# A nanobody against HypA: reading the interface edit by edit

The surface this nanobody covers on Corynebacterium HypA, a hydrogenase maturation factor, consists of a strand near the target's C-terminus and the neighboring face of a helix near its N-terminus.

Target sequence: MHELSLLNGVVSKVDEVAQGRSVRAVGLIVGKRSGVLVDALEASWPIAQAGTVCDGASLDIEEVEATVWCPTCDSEQEIDEYFALTCPVCGTPTADLRRGQEFSLAWIDVE

Starting nanobody: QVQLQESGGGLVQPGGSLRLSCAASGTSFRIFDMGWYRQAPGKERELVASILSIFDTKYAESVEGRFTISRDNVKNTLYLQMNSLKPEDTAMYYCRDYYYDSWGQGTQVTVSS

All structures and outcomes here are computed, and none comes from a binding measurement. Numbering is sequential along each chain rather than following an antibody scheme.

At the start, the binder's CDR1 loop lies along target W107 to V110, CDR2 meets target K13, V17 and L105, and Y99 of CDR3 rests on target W107. Every edit is made to the binder, and each trial is compared with the working design, the best one so far.

## CDR1 on the strand, CDR2 by the helix

Trial 1. Is the R30I/D33N variant worse at binding than the starting design?

Prediction: No, it is far better. In CDR1, R30 gives up a salt bridge to target D109, while I30 packs against target I108 and V110 and takes over from binder I31 the backbone hydrogen bond to I108. D33 only grazes the target, whereas N33 hydrogen-bonds to target S104. The pose shifts: binder F29 loses its backbone bond to target V110, and binder F32 settles against target V17 and L105.

Isoleucine plausibly suits this hydrophobic side of the strand, though neither edit can be credited alone. Both enter the working design.

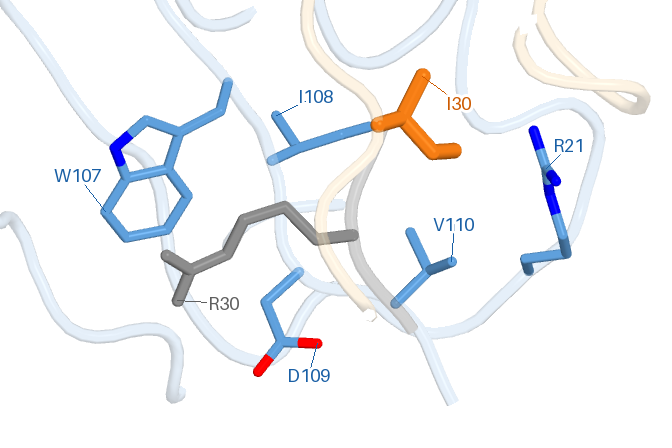
R30I near target I108, D109 and V110, with the old side chain gray, the new one orange and target residues blue, as in all close-ups. Dashes in these pictures mark polar contacts in a single prediction; the text counts only contacts that most of the models share.

Trial 2. Does S53Y/F55M improve, impair or maintain binding?

Prediction: It likely impairs it severely. The small S53 of CDR2 hydrogen-bonds to the backbone of target L105. Y53 loses that bond and instead lies against target K13, V17 and L105, while binder I54 loses V17. M55 does not keep the contact of F55 with target E16. The tyrosine may crowd its neighbor while sacrificing a useful bond.

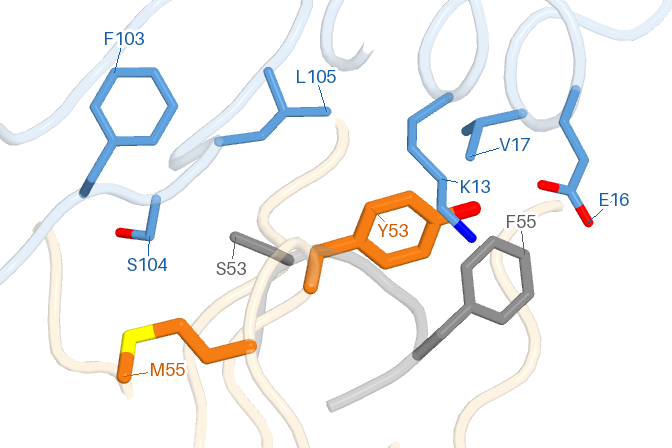
S53Y/F55M with target K13, E16, V17 and L105.

## CDR3 and the loops around the strand

Trial 3. If we introduce S28Y/I31S/Y99L, does binding go down?

Prediction: Yes, it drops sharply, and the model finds no reliable pose. S28 and I31 have little contact to lose, but Y99 packs on target A106 and W107 and hydrogen-bonds to W107. Leucine has neither its ring nor its hydroxyl, which makes Y99L a reasonable suspect among the three.

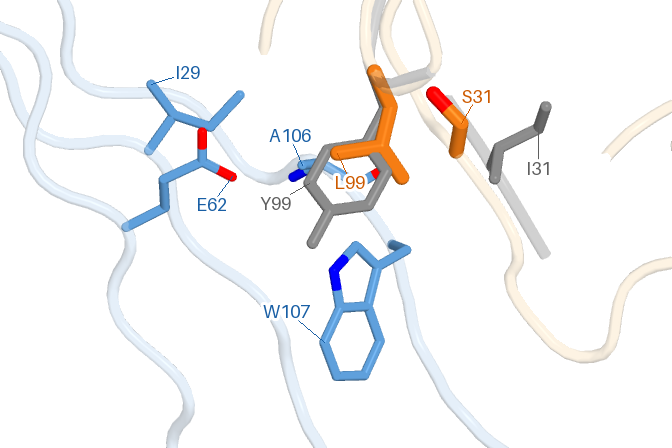
Y99L and I31S, laid onto the earlier pose, near target A106 and W107.

Trial 4. After F29W/N33V/I54M, how well does the nanobody bind?

Prediction: Probably much less well, with its placement uncertain. Tryptophan enlarges the ring lying on target W107 and D109, valine cannot make the side-chain bond of N33 to target S104, and methionine puts a flexible chain against target K13, V17 and L105. Their effects cannot be separated.

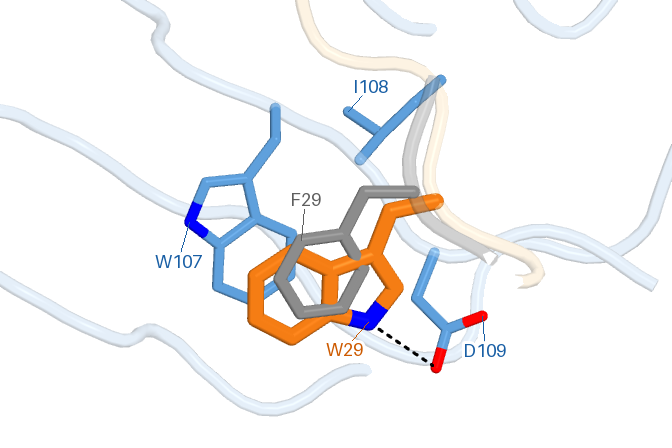
F29W beside target W107, I108 and D109.

Trial 5. Say we engineer in N33D/F55I. Gain, loss or no real change?

Prediction: A large loss, without a trustworthy pose. N33 bonds to target S104, and aspartate replaces its amide with a charged group that cannot donate a hydrogen bond. That may matter, but isoleucine also removes the ring that meets target E16.

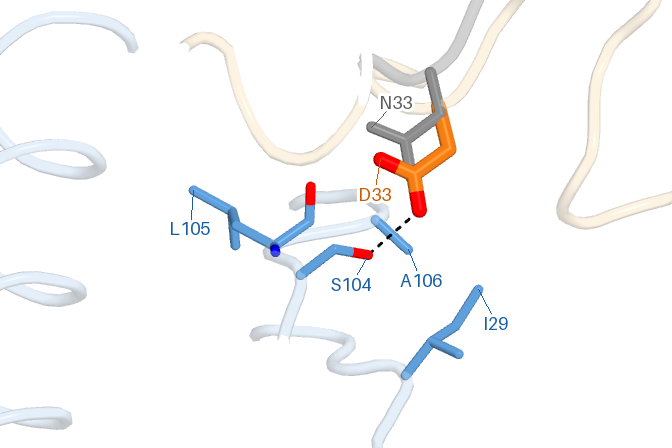
N33D near target S104, L105 and A106.

Trial 6. Is F29L/F32D worse at binding than the working design?

Prediction: Yes, far worse, and no convincing complex forms. L29 keeps a hydrophobic side chain where F29 meets target W107. F32, however, touches target V17 and L105 through I108, and shares a backbone hydrogen bond with A106. Putting a charge in that largely nonpolar site is the likelier problem.

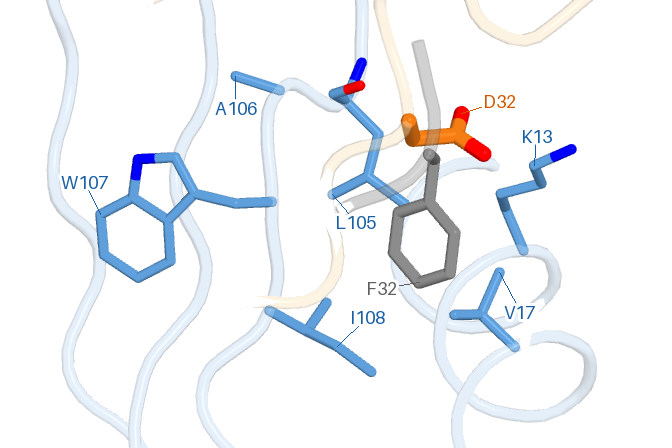
F32D among target V17, L105, A106, W107 and I108.

Trial 7. Is I30F/F32H/Y99F expected to improve, impair or maintain binding?

Prediction: It likely impairs it greatly, leaving the pose unresolved. A bulky ring replaces I30 against target I108 and V110, a more polar ring replaces F32 against target V17 and L105, and Y99 loses the hydroxyl available to bond with target W107. Any of these could contribute.

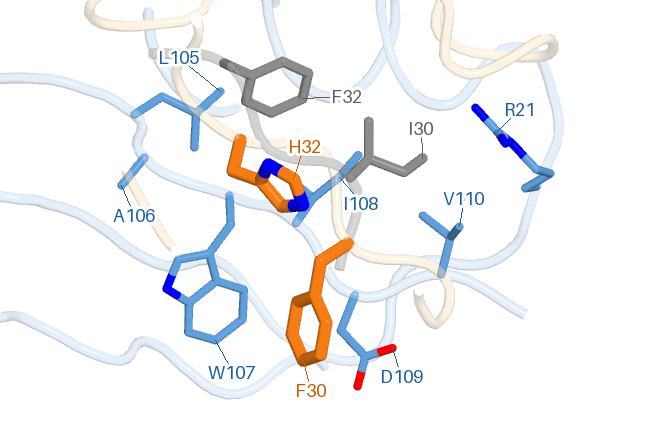
I30F and F32H along target L105 to V110.

Trial 8. Does binding fall if we introduce N33W/I54Y/Y99M?

Prediction: Yes, steeply, and the binder has no dependable position. Large rings replace the compact N33 at target S104 and I54 by the target helix, while methionine cannot reproduce the tyrosine's hydrogen bond to target W107. Crowding and lost polar contacts are both possible causes.

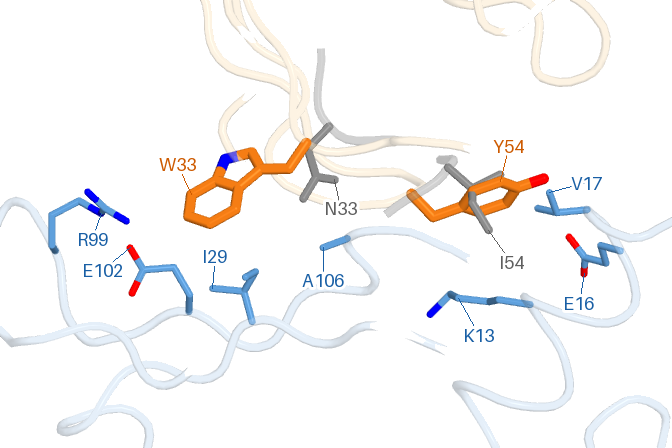
I54Y and N33W with target K13, E16, V17 and A106.

Trial 9. How well does the nanobody bind after F29Y/F32W/I54V?

Prediction: Probably far less well, with no credible pose. The edits add a hydroxyl near target D109, enlarge the ring between target V17 and the strand, and shorten the side chain facing target K13. Tryptophan may overfill the space at binder position 32, although this trial cannot establish that.

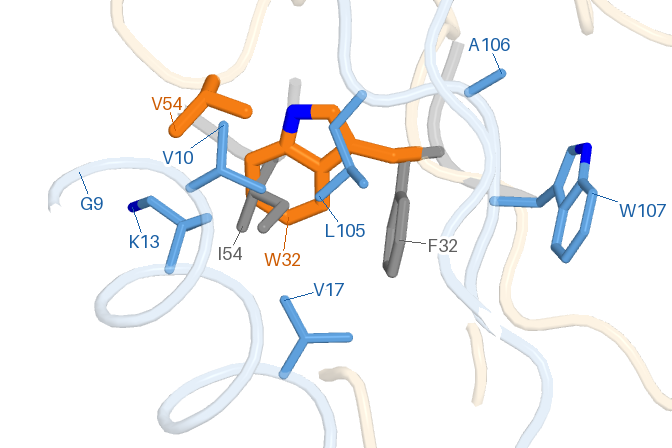
F32W and I54V near target K13, V17, L105 and W107.

## Side chains along the strand and helix

Trial 10. Suppose we make S28A/I30T. Gain, loss or no real change?

Prediction: A large loss. A28, like the serine, only brushes target D109. T30 keeps the backbone bond to target I108 but no longer packs against I108 and V110. Threonine is branched like isoleucine but smaller and polar, which suggests that the backbone bond needs hydrophobic packing beside it.

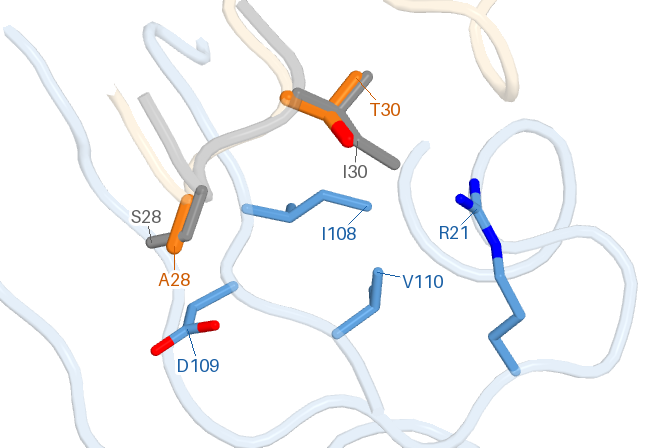
I30T and S28A near target I108, D109 and V110.

Trial 11. Is the I54L/Y99F variant a worse binder than the working design?

Prediction: Yes, much worse. L54 leaves target K13 and V17 for F103 and S104, keeping L105, and binder F55 loses target E16. F99 still lies on target A106 and W107 and adds target I29, but the hydrogen bond to W107 is gone. Fresh contacts from binder I30, N33 and S53 do not compensate. The missing hydroxyl, the move off the helix, or both may be responsible.

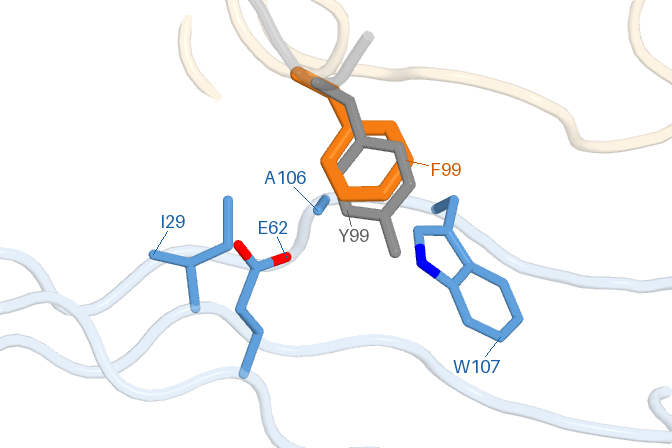
Y99F with target I29, E62, A106 and W107.

Trial 12. Should F29Y/I54F improve, impair or maintain binding?

Prediction: It likely maintains it. Y29 lies on target W107 and D109 just as F29 does. F54 keeps target V17 but lets go of K13 and L105, and binder F55 loses target E16. Both positions appear to tolerate some variation. The working design stays as it is.

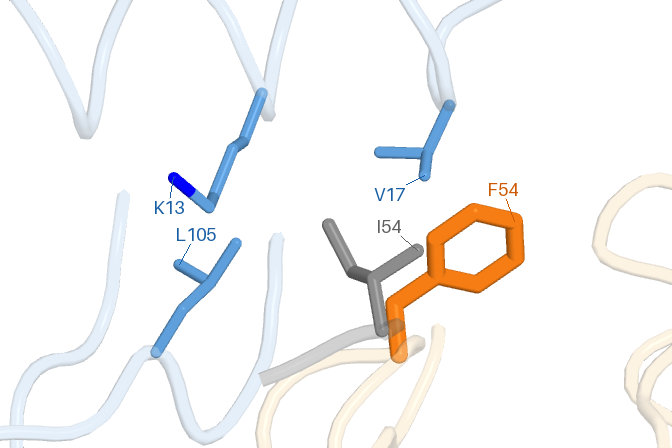
I54F near target K13, V17 and L105.

Trial 13. If we introduce F32L/K58T, does binding go down?

Prediction: No, it goes up. L32 retains the phenylalanine's backbone bond to target A106 and all its packing partners except I108. Position 58, in CDR2, has no lasting target contact with either side chain. Binder S28 gains a hydrogen bond to target D109 and binder I30 reaches target V17, while binder N33 and I54 lose target S104 and L105 respectively.

A smaller hydrophobic residue may let CDR1 seat better, but the contacts do not clearly explain the gain. Both edits are carried forward.

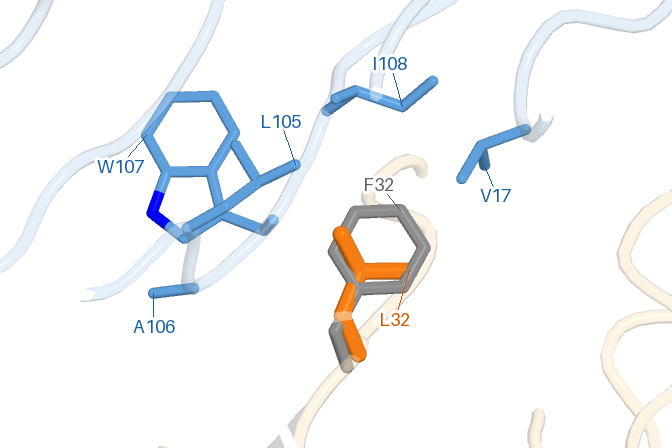
F32L among target V17, L105, A106, W107 and I108.

Trial 14. After S28A/F29L/I54W, how well does the nanobody bind?

Prediction: Probably better than before. In the working design, I54 touches only target V17. W54 instead spans target G9, V10 and K13 on the helix and F103, S104 and L105 on the strand, and hydrogen-bonds to the F103 backbone. A28 forfeits the bond to target D109, and L29 keeps the contacts with target W107 and D109.

The indole, offering both a broad surface and an NH donor, is the likeliest source of the gain, though it is not tested alone. All three edits join the working design.

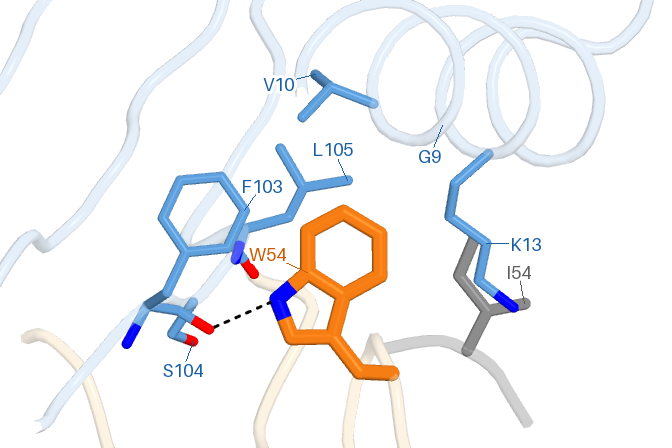
I54W, with the old binder laid onto the new pose, among target G9, V10, K13 and F103 to L105.

## Polar contacts and CDR1 packing

Trial 15. Say we build in N33R/S53R/Y99G. Gain, loss or no real change?

Prediction: A heavy loss, with no well-defined pose. N33 and S53 now both hydrogen-bond to the backbone of target L105, where long, charged arginines may not fit. Glycine also removes the whole Y99 side chain, which by now packs on target I29, A106 and W107 and bonds to target E62 and W107.

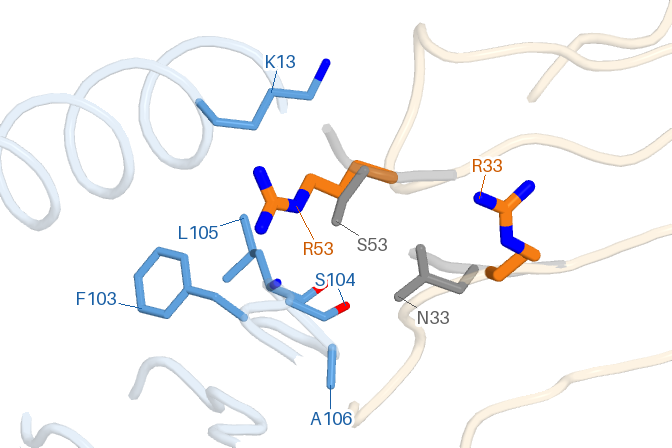
S53R and N33R, laid onto the earlier pose, near target S104, L105 and A106.

Trial 16. Is A28I/L29Y worse at binding than the working design?

Prediction: No, they are comparable. I28, like the alanine, only skims target I108 and D109, and Y29 has the same partners as L29, target W107 and D109. This end of CDR1 seems permissive. Neither edit is kept.

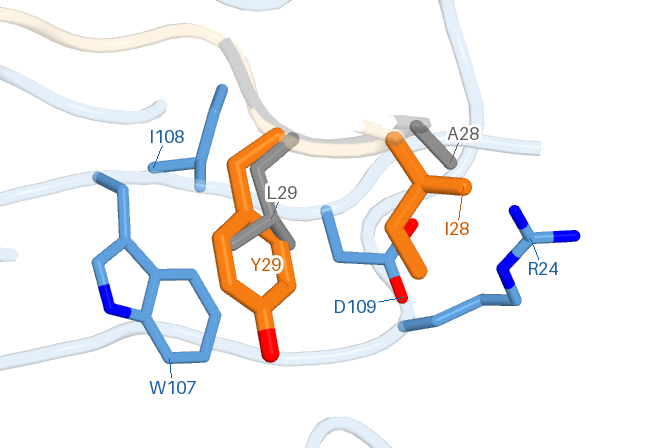
L29Y and A28I near target R24, W107, I108 and D109.

Trial 17. Would L32Y/Y99I improve, impair or maintain binding?

Prediction: It likely impairs it badly, and the pose becomes uncertain. Tyrosine brings bulk and a hydroxyl to the nonpolar site of L32 by target V17 and L105. Isoleucine cannot replace the bonds of Y99 to target E62 and W107. Either change could be costly.

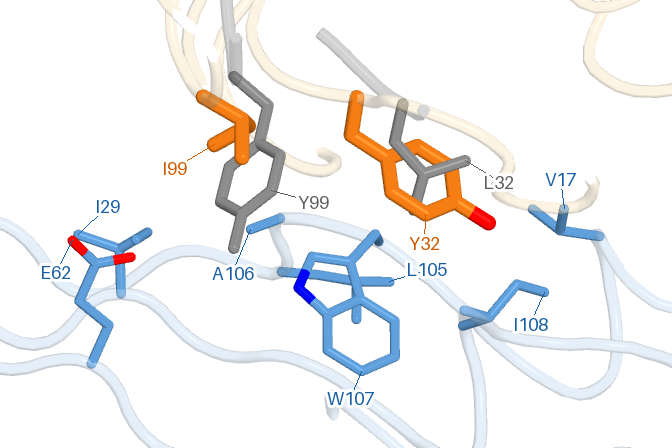
L32Y and Y99I with target V17, E62, L105 and W107.

Trial 18. Does introducing I30R/L32F lower binding?

Prediction: Yes, it falls a long way, and no reliable complex emerges. Both edits restore starting residues. F32 has already sat well beside I30, so suspicion falls mainly on arginine, which puts a charged side chain where I30 packs on target V17, I108 and V110.

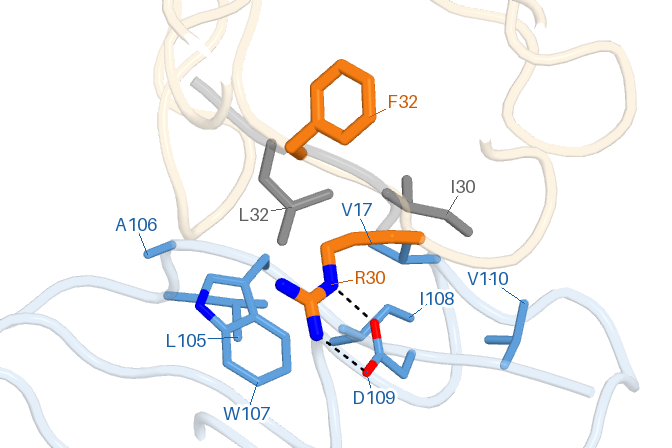
I30R and L32F with target V17, L105, I108 and V110.

Trial 19. With L32T/S53Q/Y99E in place, how well does the nanobody bind?

Prediction: Probably much less well, with no dependable placement. Threonine shrinks the hydrophobic side chain at target V17, glutamine lengthens the residue bonding to the target L105 backbone, and glutamate brings negative charge toward target E62. Each is a plausible liability.

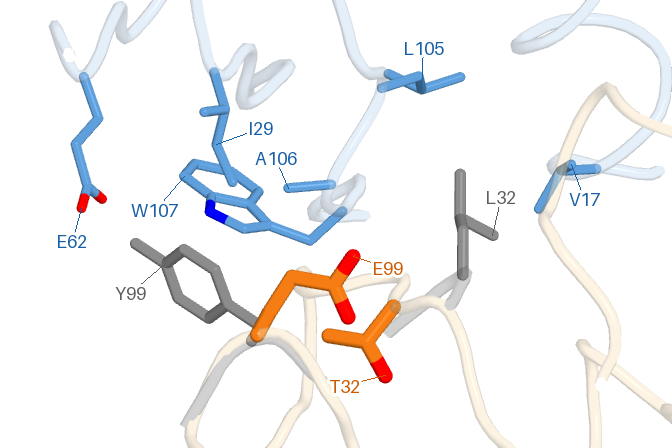
Y99E and L32T, laid onto the earlier pose, near target V17, E62, L105 and W107.

## What this surface wants

The best design comes from trial 14 and carries S28A/F29L/R30I/F32L/D33N/I54W/K58T. Its modelled interface is confident, and it is predicted to bind far better than the start.

Final nanobody: QVQLQESGGGLVQPGGSLRLSCAASGTALIILNMGWYRQAPGKERELVASILSWFDTTYAESVEGRFTISRDNVKNTLYLQMNSLKPEDTAMYYCRDYYYDSWGQGTQVTVSS

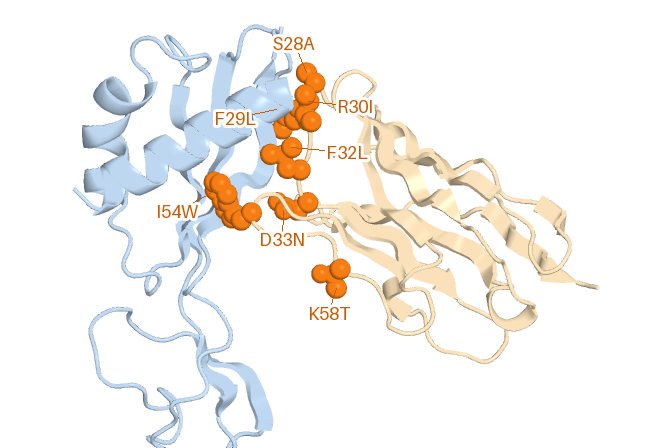
The whole final complex, target pale blue and binder pale orange, with side chains that differ from the start as orange spheres.

The predictions favor a CDR1 that pairs with the target strand through backbone hydrogen bonds, from binder I30 to target I108 and from binder L32 to target A106. Both positions favor moderately sized hydrophobic side chains that also reach target V17. In CDR2, they favor tryptophan at 54, bridging helix and strand.

Around that packing, the models favor small polar residues, binder N33 and S53, at the target L105 backbone, and tyrosine at binder position 99, whose ring lies on target W107 and whose hydroxyl is available to target E62. Framework N73 adds contacts with target V17 and R21. Binder positions 28 and 29 allow more freedom, with leucine, phenylalanine or tyrosine all serving at 29.

The predictions argue against polar, charged or oversized side chains at binder positions 30 and 32, bulk at 33 and 53, and any of the tested replacements for Y99. Because the edits come in groups, these preferences are inferences from the pattern across trials.